# An antibody Fv against a CARDB domain

The surface this antibody covers is built mostly from beta strands. It offers an exposed tryptophan, several methionines, a run of small and polar residues and, to one side, an arginine. It belongs to a CARDB domain-containing protein from Streptomyces carminius, and the sequence may be a single domain of that protein.

Target sequence: MWVSVEVTNQGGESASYEIEIRVTGPEGFNATVRATTNVLAPGEQASQAHTAMDMSGAPVPERAEVSIVSVTRAPS

Starting Fv: VH: QVQLVQSGAEVKKPGSSVKVSCKASGYTIDDLLINWVRQAPGQGLEWIGQIFAKLDVINYNAKFQGRVTITVDKSTTTAYMELSSLRSEDTAVYFCAGLILNKRRRLETYWGQGTTVTVSS VL: DIQMTQSPSSLSASVGDRVTITCKASQDIDFYLAWYQQKPGKAPKFLIYYASYLGWGVPDRFSGSGSGTDFTLTISSLQPEDFATYFCQQLDVNPTTFGQGTKLEIK

The predicted pose of the binder on its target:
Amino acid sequence: MWVSVEVTNQGGESASYEIEIRVTGPEGFNATVRATTNVLAPGEQASQAHTAMDMSGAPVPERAEVSIVSVTRAPS
Amino acid sequence: QVQLVQSGAEVKKPGSSVKVSCKASGYTIDDLLINWVRQAPGQGLEWIGQIFAKLDVINYNAKFQGRVTITVDKSTTTAYMELSSLRSEDTAVYFCAGLILNKRRRLETYWGQGTTVTVSS
Amino acid sequence: DIQMTQSPSSLSASVGDRVTITCKASQDIDFYLAWYQQKPGKAPKFLIYYASYLGWGVPDRFSGSGSGTDFTLTISSLQPEDFATYFCQQLDVNPTTFGQGTKLEIK
Repeated sequence: MWVSVEVTNQGGESASYEIEIRVTGPEGFNATVRATTNVLAPGEQASQAHTAMDMSGAPVPERAEVSIVSVTRAPS
Repeated sequence: QVQLVQSGAEVKKPGSSVKVSCKASGYTIDDLLINWVRQAPGQGLEWIGQIFAKLDVINYNAKFQGRVTITVDKSTTTAYMELSSLRSEDTAVYFCAGLILNKRRRLETYWGQGTTVTVSS
Repeated sequence: DIQMTQSPSSLSASVGDRVTITCKASQDIDFYLAWYQQKPGKAPKFLIYYASYLGWGVPDRFSGSGSGTDFTLTISSLQPEDFATYFCQQLDVNPTTFGQGTKLEIK
């Protein structure tokens, strides 16, 4: 299934971001999405489209739960 | 069956612009993640940028930021890539490629036939 | 940017041979790698996604393996239609980047 990720650098320094997202569904669908941004200036936003694919072959759900597993910020 | 058909070859002078079209059929263009890629003579592939109209996502390779614009016209089911301030090193075959995640959870990629752009004085 | 390095740059083999092409990423890209075949004058053809999953309609003599930084494309029994240039592409970080290609020639 398609997942959109939007990241805004709300800090005062330029930084890049790595975000890990988990997408889960009722019949065992479980996918991890890793989104990595370029360096973002303060206030700058990145928008990315990712595929969430369950590599075990579980059915794609009509509705999924999306949770953020981690956010890593790297100032530069 | 998804099919991507690109505009014809172009010969351009340095400093000018080129706009390459990529018409989709057999699928809603909004549901395609459209990538633009180029291949200079005897060279590998280089990613230019992407657009996914369904999610309002546009991304560019920083090497082309400020010179490239990627758009979609939904009414004509056509994607466009415009590259400005052309240089001789922009001579390449330009490809559009559409990425689909189908209902069977299969990732499918479809490529246009390529558009040769030659930049010379 | 993530650099993708393929080995070898070119390879000669006979019909029926087992062929192995490698791709190395400059950093860990997990399993986010695709393989493509390109014949002269044509657009690339999708072979494998996420390191090991065959694209639809791709013959099962093609297989992919690896994770992290080291990846392998294998053709188990080379056919005459398999001579082409093969590219890997990392799908982990924008800008997505391609290997320089491996030209496979048939003896």

HC and LC denote the binder's heavy and light chains, each numbered sequentially. Every variant is built on the baseline, the best design so far, and compared with it. All structures and binding effects are computed estimates that have not been tested in the laboratory.

## Target Trp2 and Arg34

After threonine goes in place of HC Phe52 and glycine in place of LC Asp92, the binder likely binds more loosely. In the baseline, Phe52 rests against target Trp2 and Ala49, while Asp92 forms a salt bridge with target Arg34. The variant cannot be placed reliably on the target, so its contacts are unknown. Losing either the ring or the charge could be responsible, and both original residues stay.

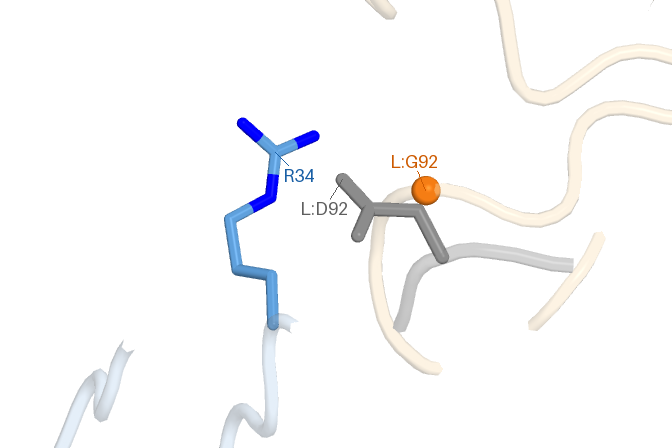
Glycine in place of LC Asp92 is shown near target Arg34, with the old side chain gray, the new one orange and target residues blue. Throughout, dashed lines are the polar contacts of just the one model drawn; the text goes by what most predictions agree on, which may be fewer bonds.

In this model, alanine in place of LC Ile29 appears to leave the binder no better or worse at binding the target. Both side chains only graze target Arg34, so little direct contact is at stake. Neighboring LC Asp28 gains a salt bridge and a backbone hydrogen bond with that arginine, without evident benefit. The baseline keeps Ile29.

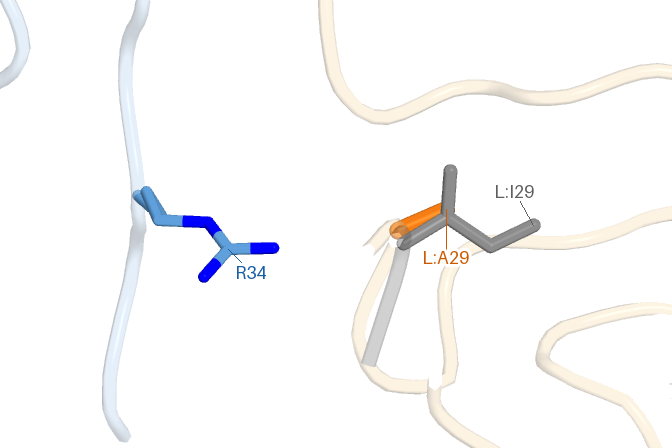
Alanine in place of LC Ile29 is shown with target Arg34.

## HC CDR3 and its surroundings

Taken on its own, asparagine in place of HC Arg105 appears to favor binding by a wide margin. Arginine simply lies against target Val60. Asparagine keeps that contact and adds hydrogen bonds to the backbone of target Met1 and Ala52. Its short, neutral amide can both donate and accept hydrogen bonds, which probably suits this site better than a long, charged side chain. This variant becomes the baseline.

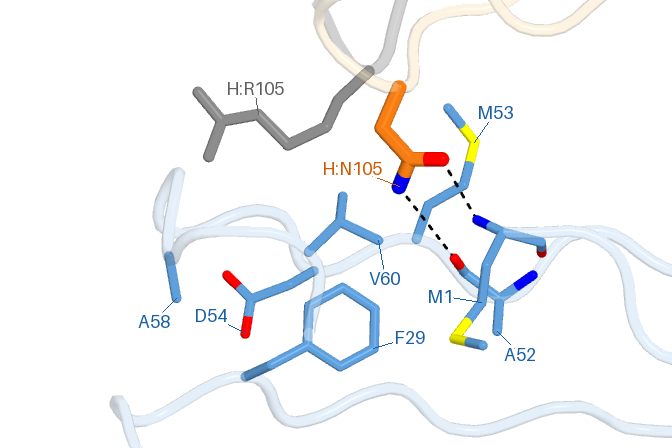
Asparagine in place of HC Arg105 is shown among target Met1, Ala52, Met53, Asp54 and Val60.

Following replacement with histidine in place of HC Phe52, isoleucine in place of HC Leu107 and lysine in place of LC Tyr49, the binder is predicted to bind more weakly. His52 still meets target Trp2 but loses Ala49. Ile107 makes fuller contact with target Met53, whereas Lys49 gives up the tyrosine's contact with that methionine and only brushes target Thr51. HC Leu55 and Leu99 also settle against Trp2. Reduced nonpolar coverage at positions 52 and 49 may outweigh these gains, though the effects cannot be separated. None of the replacements is kept.

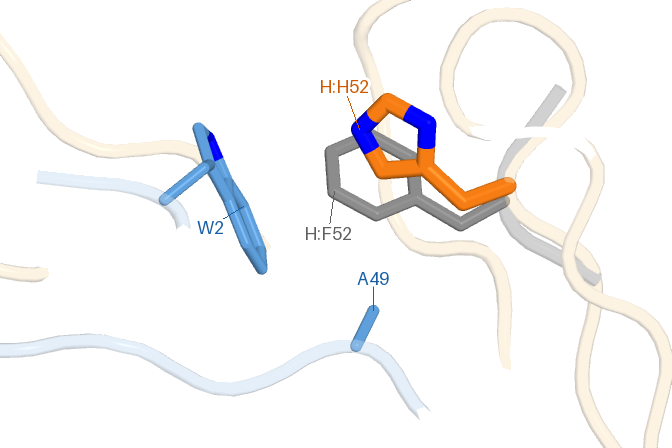
Histidine in place of HC Phe52 is shown with target Trp2 and Ala49.

After proline goes in place of HC Leu101, glycine in place of HC Arg104 and lysine in place of LC Tyr53, binding is likely looser. Pro101 touches target Met1, Trp2 and Thr51, as leucine does, and neither residue at 104 has a lasting target contact. Lys53 stays against target Met55 and adds a hydrogen bond to its backbone. Meanwhile, HC Asn105 trades its backbone partners, target Met1 and Ala52, for Asp54 and gains contact with Met53. Proline and glycine both alter backbone flexibility, but the contacts reveal no clear cause. The baseline stands.

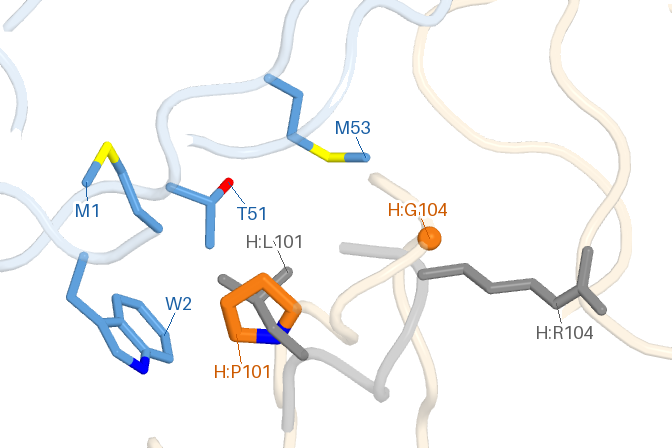
Proline in place of HC Leu101 and glycine in place of HC Arg104 are shown with target Met1, Trp2, Thr51 and Met53.

In this model, isoleucine in place of HC Asn105 together with tyrosine in place of LC Asp30 appears to leave the binder much worse at binding. Ile105 still touches target Val60, but its hydrocarbon side chain cannot supply asparagine's hydrogen bonds. Tyr30 lies more fully against target Arg34. Elsewhere, HC Asn59 loses its bond to the backbone of target Ser47, while new contacts form at target Thr36 and Asn38. Losing the amide at 105 is a plausible cause, although this pair does not isolate it. Neither replacement is retained.

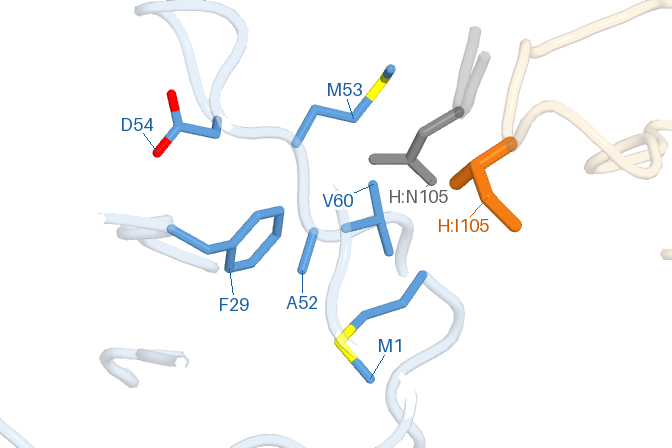
Isoleucine in place of HC Asn105 is shown among target Met1, Ala52, Asp54 and Val60.

Taken on its own, proline in place of HC Leu101 appears to disfavor binding. It keeps contact with target Trp2 and Thr51 but no longer reaches Met1, while HC Asn105 picks up target Met53. In this setting, the compact ring may cover less of the nonpolar surface than leucine does. The baseline keeps Leu101.

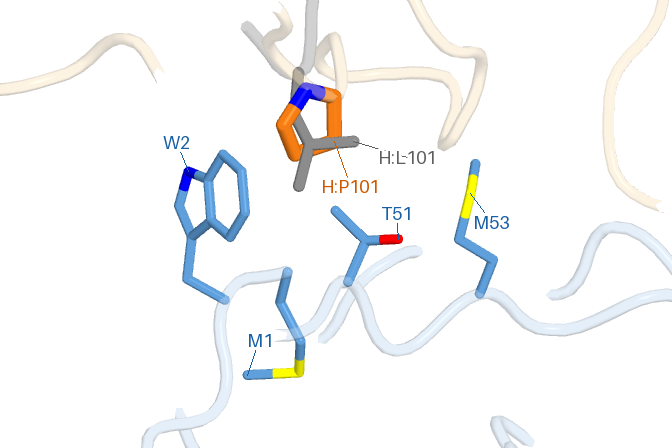
Proline in place of HC Leu101 is shown beside target Met1, Trp2, Thr51 and Met53.

## The strand at target Ser47 and the central loops

Following replacement with isoleucine in place of HC Val57 and tyrosine in place of LC Phe31, the binder is expected to bind more strongly. In this baseline, valine touches target Ser47 and Gln48. Isoleucine, one carbon larger, also reaches Ala49. Tyr31 makes light contact with target Thr32, where phenylalanine has no consistent partner. Fuller coverage of the strand may help, but the credit belongs to the pair, and both enter the baseline.

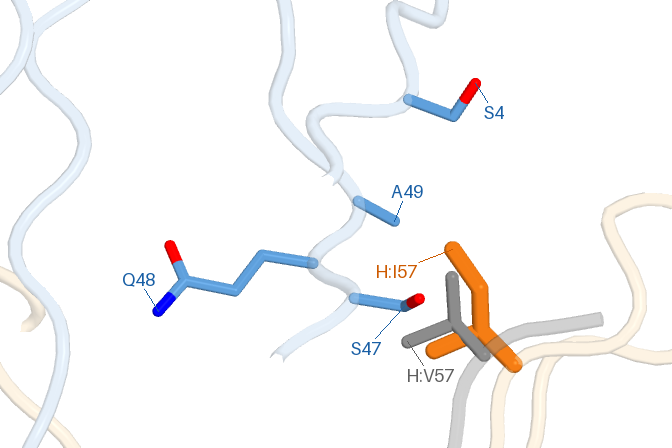
Isoleucine in place of HC Val57 is shown with target Ser4, Ser47, Gln48 and Ala49.

After phenylalanine goes in place of LC Asp30 and alanine in place of LC Val93, the binder likely binds as before. Phe30 adds target Thr32 to the existing contact with Arg34, while the smaller Ala93 loses touch with target Thr36. LC Asp28 gains a salt bridge to Arg34, and LC Tyr31 meets target Met55. The changes may offset one another, or each may matter little. The baseline is unchanged.

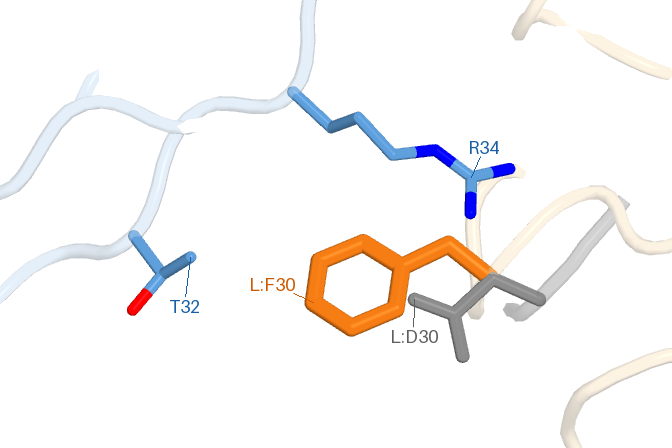
Phenylalanine in place of LC Asp30 is shown beside target Thr32 and Arg34.

In this model, combining proline in place of HC Leu101, lysine in place of LC Tyr53 and tyrosine in place of LC Thr96 appears to leave the binder better at binding. Pro101 preserves leucine's contacts with target Met1, Trp2 and Thr51. Lys53 lies along target Met53 as well as Met55 and hydrogen-bonds to the backbone of Asp54, a role suited to its hydrocarbon stem and polar tip. HC Asn105 again shifts its bonding from target Met1 and Ala52 to Asp54, and rests against Met53 and Asp54. Neither residue at 96 holds a target contact.

All three replacements join the baseline. Because Pro101 and Lys53 also appear in an earlier variant predicted to be weaker, their value probably depends on the surrounding residues.

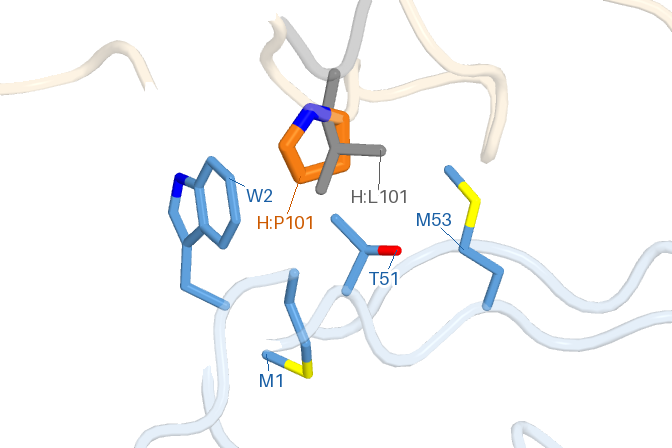
Proline in place of HC Leu101 is shown with target Met1, Trp2, Thr51 and Met53.

Taken on its own, glutamine in place of HC Ile57 appears to disfavor binding sharply. It retains contact with target Ser47, Gln48 and Ala49, and adds hydrogen bonds to target Ser4 and Ser47 and to the backbone of Gln48 and Ala49. More hydrogen bonds need not raise the predicted affinity: removing a flexible amide from water and fixing it in position may cost more than the bonds return. Ile57 stays.

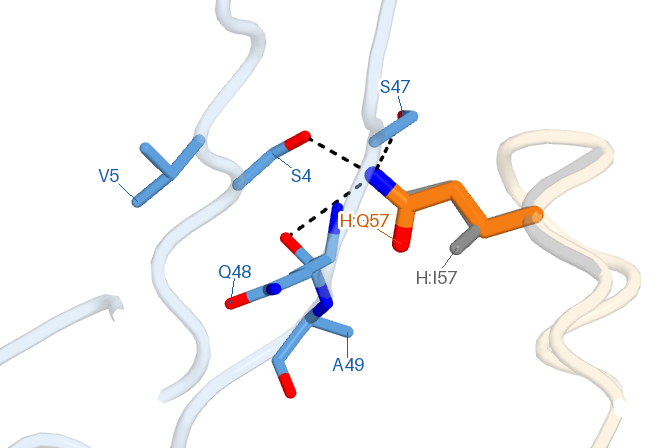
Glutamine in place of HC Ile57 is shown among target Ser4, Ser47, Gln48 and Ala49.

Following replacement with phenylalanine in place of LC Asp30 alone, the binder is predicted to bind about as strongly as before. Aspartate only skims target Arg34, whereas the ring lies against both Arg34 and Thr32. LC Asp28 gains a salt bridge and a backbone hydrogen bond with Arg34, but LC Lys53 loses target Met53. Extra contact on this side again seems to bring little, and Asp30 remains.

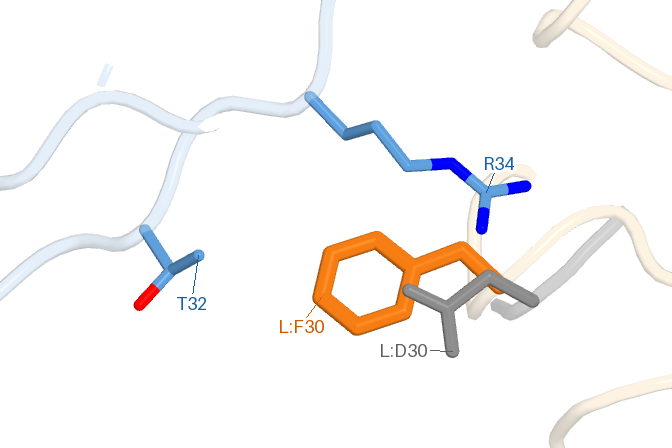
Phenylalanine in place of LC Asp30 is shown with target Thr32 and Arg34.

After valine goes in place of HC Pro101 and glutamine in place of LC Asp30, the binder likely binds far more loosely. Val101 keeps target Trp2 and Thr51 but loses Met1, and Gln30 moves into fuller contact with target Arg34. HC Asn105 lets go of target Met53 and Asp54 and bonds to the Met1 backbone again. Proline may help hold the loop in a shape that suits this baseline, though a cost from Gln30 cannot be excluded. Both replacements are dropped.

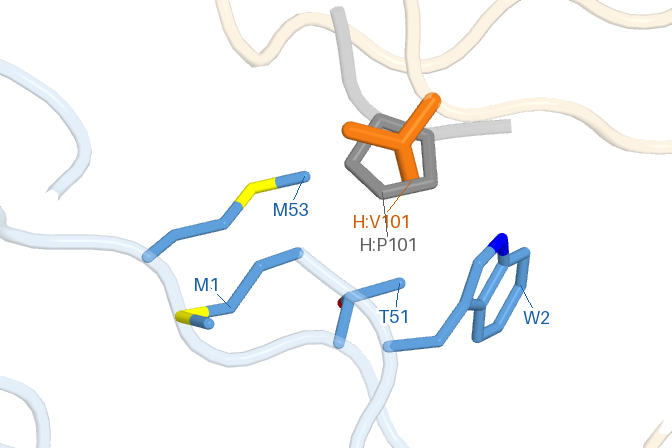
Valine in place of HC Pro101 is shown beside target Met1, Trp2, Thr51 and Met53.

## The HC residues around target Trp2

In this model, phenylalanine in place of HC Leu32 appears to leave binding no better or worse. Leucine has no persistent target contact, and the larger ring only grazes target Trp2, probably too lightly to matter. The baseline keeps Leu32.

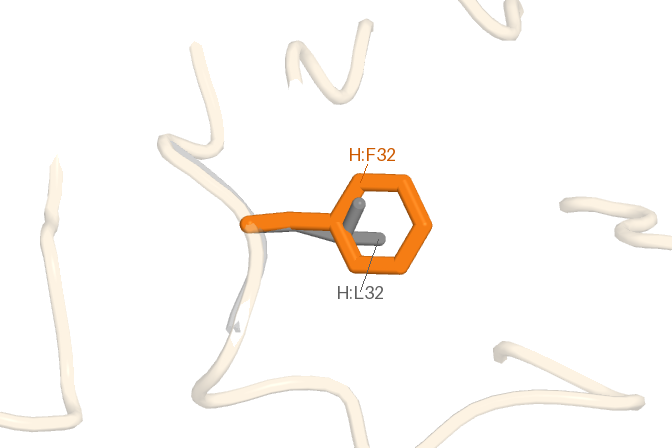
Phenylalanine in place of HC Leu32 is shown with no target residue close enough to draw.

Taken on its own, valine in place of HC Ile100 appears to be binding-neutral. Both branched side chains make only glancing contact with target Trp2, so removing a carbon presumably changes little at the interface. Ile100 stays.

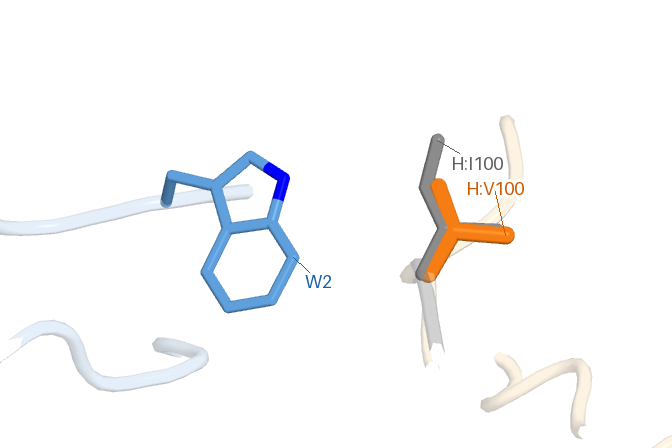
Valine in place of HC Ile100 is shown with target Trp2.

Following replacement with leucine in place of HC Phe52, the binder is expected to bind more weakly. Leucine still meets target Trp2 but loses Ala49, as histidine does. HC Asn105 also lies less closely against target Asp54, while LC Asp28 gains a backbone hydrogen bond with target Arg34. Being nonpolar seems insufficient at 52, where the broad phenyl ring spans Trp2 and Ala49. Phe52 is retained.

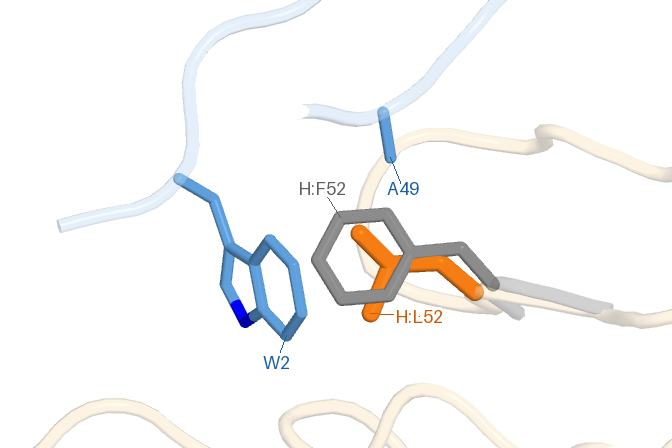
Leucine in place of HC Phe52 is shown with target Trp2 and Ala49.

## The whole interface

The best design overall carries HC Ile57, Pro101 and Asn105 with LC Tyr31, Lys53 and Tyr96. It is predicted to bind far better than the starting Fv, and its interface is modeled with confidence.

Final Fv: VH: QVQLVQSGAEVKKPGSSVKVSCKASGYTIDDLLINWVRQAPGQGLEWIGQIFAKLDIINYNAKFQGRVTITVDKSTTTAYMELSSLRSEDTAVYFCAGLIPNKRNRLETYWGQGTTVTVSS VL: DIQMTQSPSSLSASVGDRVTITCKASQDIDYYLAWYQQKPGKAPKFLIYYASKLGWGVPDRFSGSGSGTDFTLTISSLQPEDFATYFCQQLDVNPYTFGQGTKLEIK

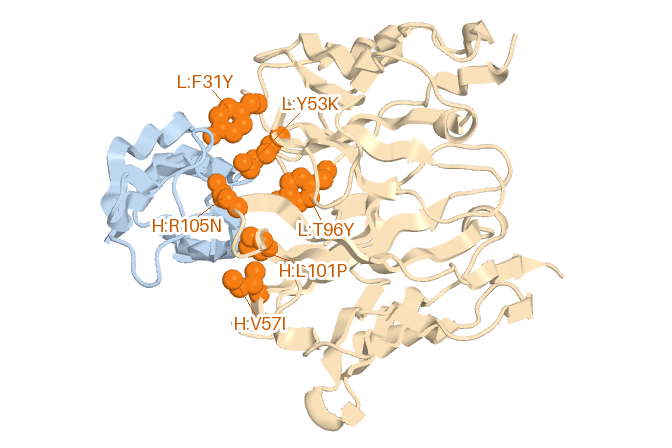
The final complex is shown with the target pale blue, the binder pale orange and the side chains that differ from the start as orange spheres.

The predictions favor nonpolar coverage of target Trp2 and the Ser47 to Ala49 strand, with a phenyl ring at HC 52 and a branched hydrocarbon at HC 57. At HC 105 they favor a short amide that can hydrogen-bond to the target backbone, the largest gain traced to a single replacement. HC Pro101 and LC Lys53 are favored only as part of a combination that includes LC Tyr96.

In the final model, LC Tyr49, Tyr50 and Lys53 cover target Met53, and the latter two also cover Met55. LC Asp92 pairs with target Arg34. These contacts look worth preserving, although none is tested in isolation.

The predictions argue against threonine, histidine or leucine at HC 52, glutamine at HC 57, arginine or isoleucine at HC 105, and exchanging Pro101 for valine, with the caution that several of these are seen only alongside other replacements. Changes in side-chain size at LC 29 and HC 32 and 100, or a phenyl ring at LC 30, offer little predicted gain.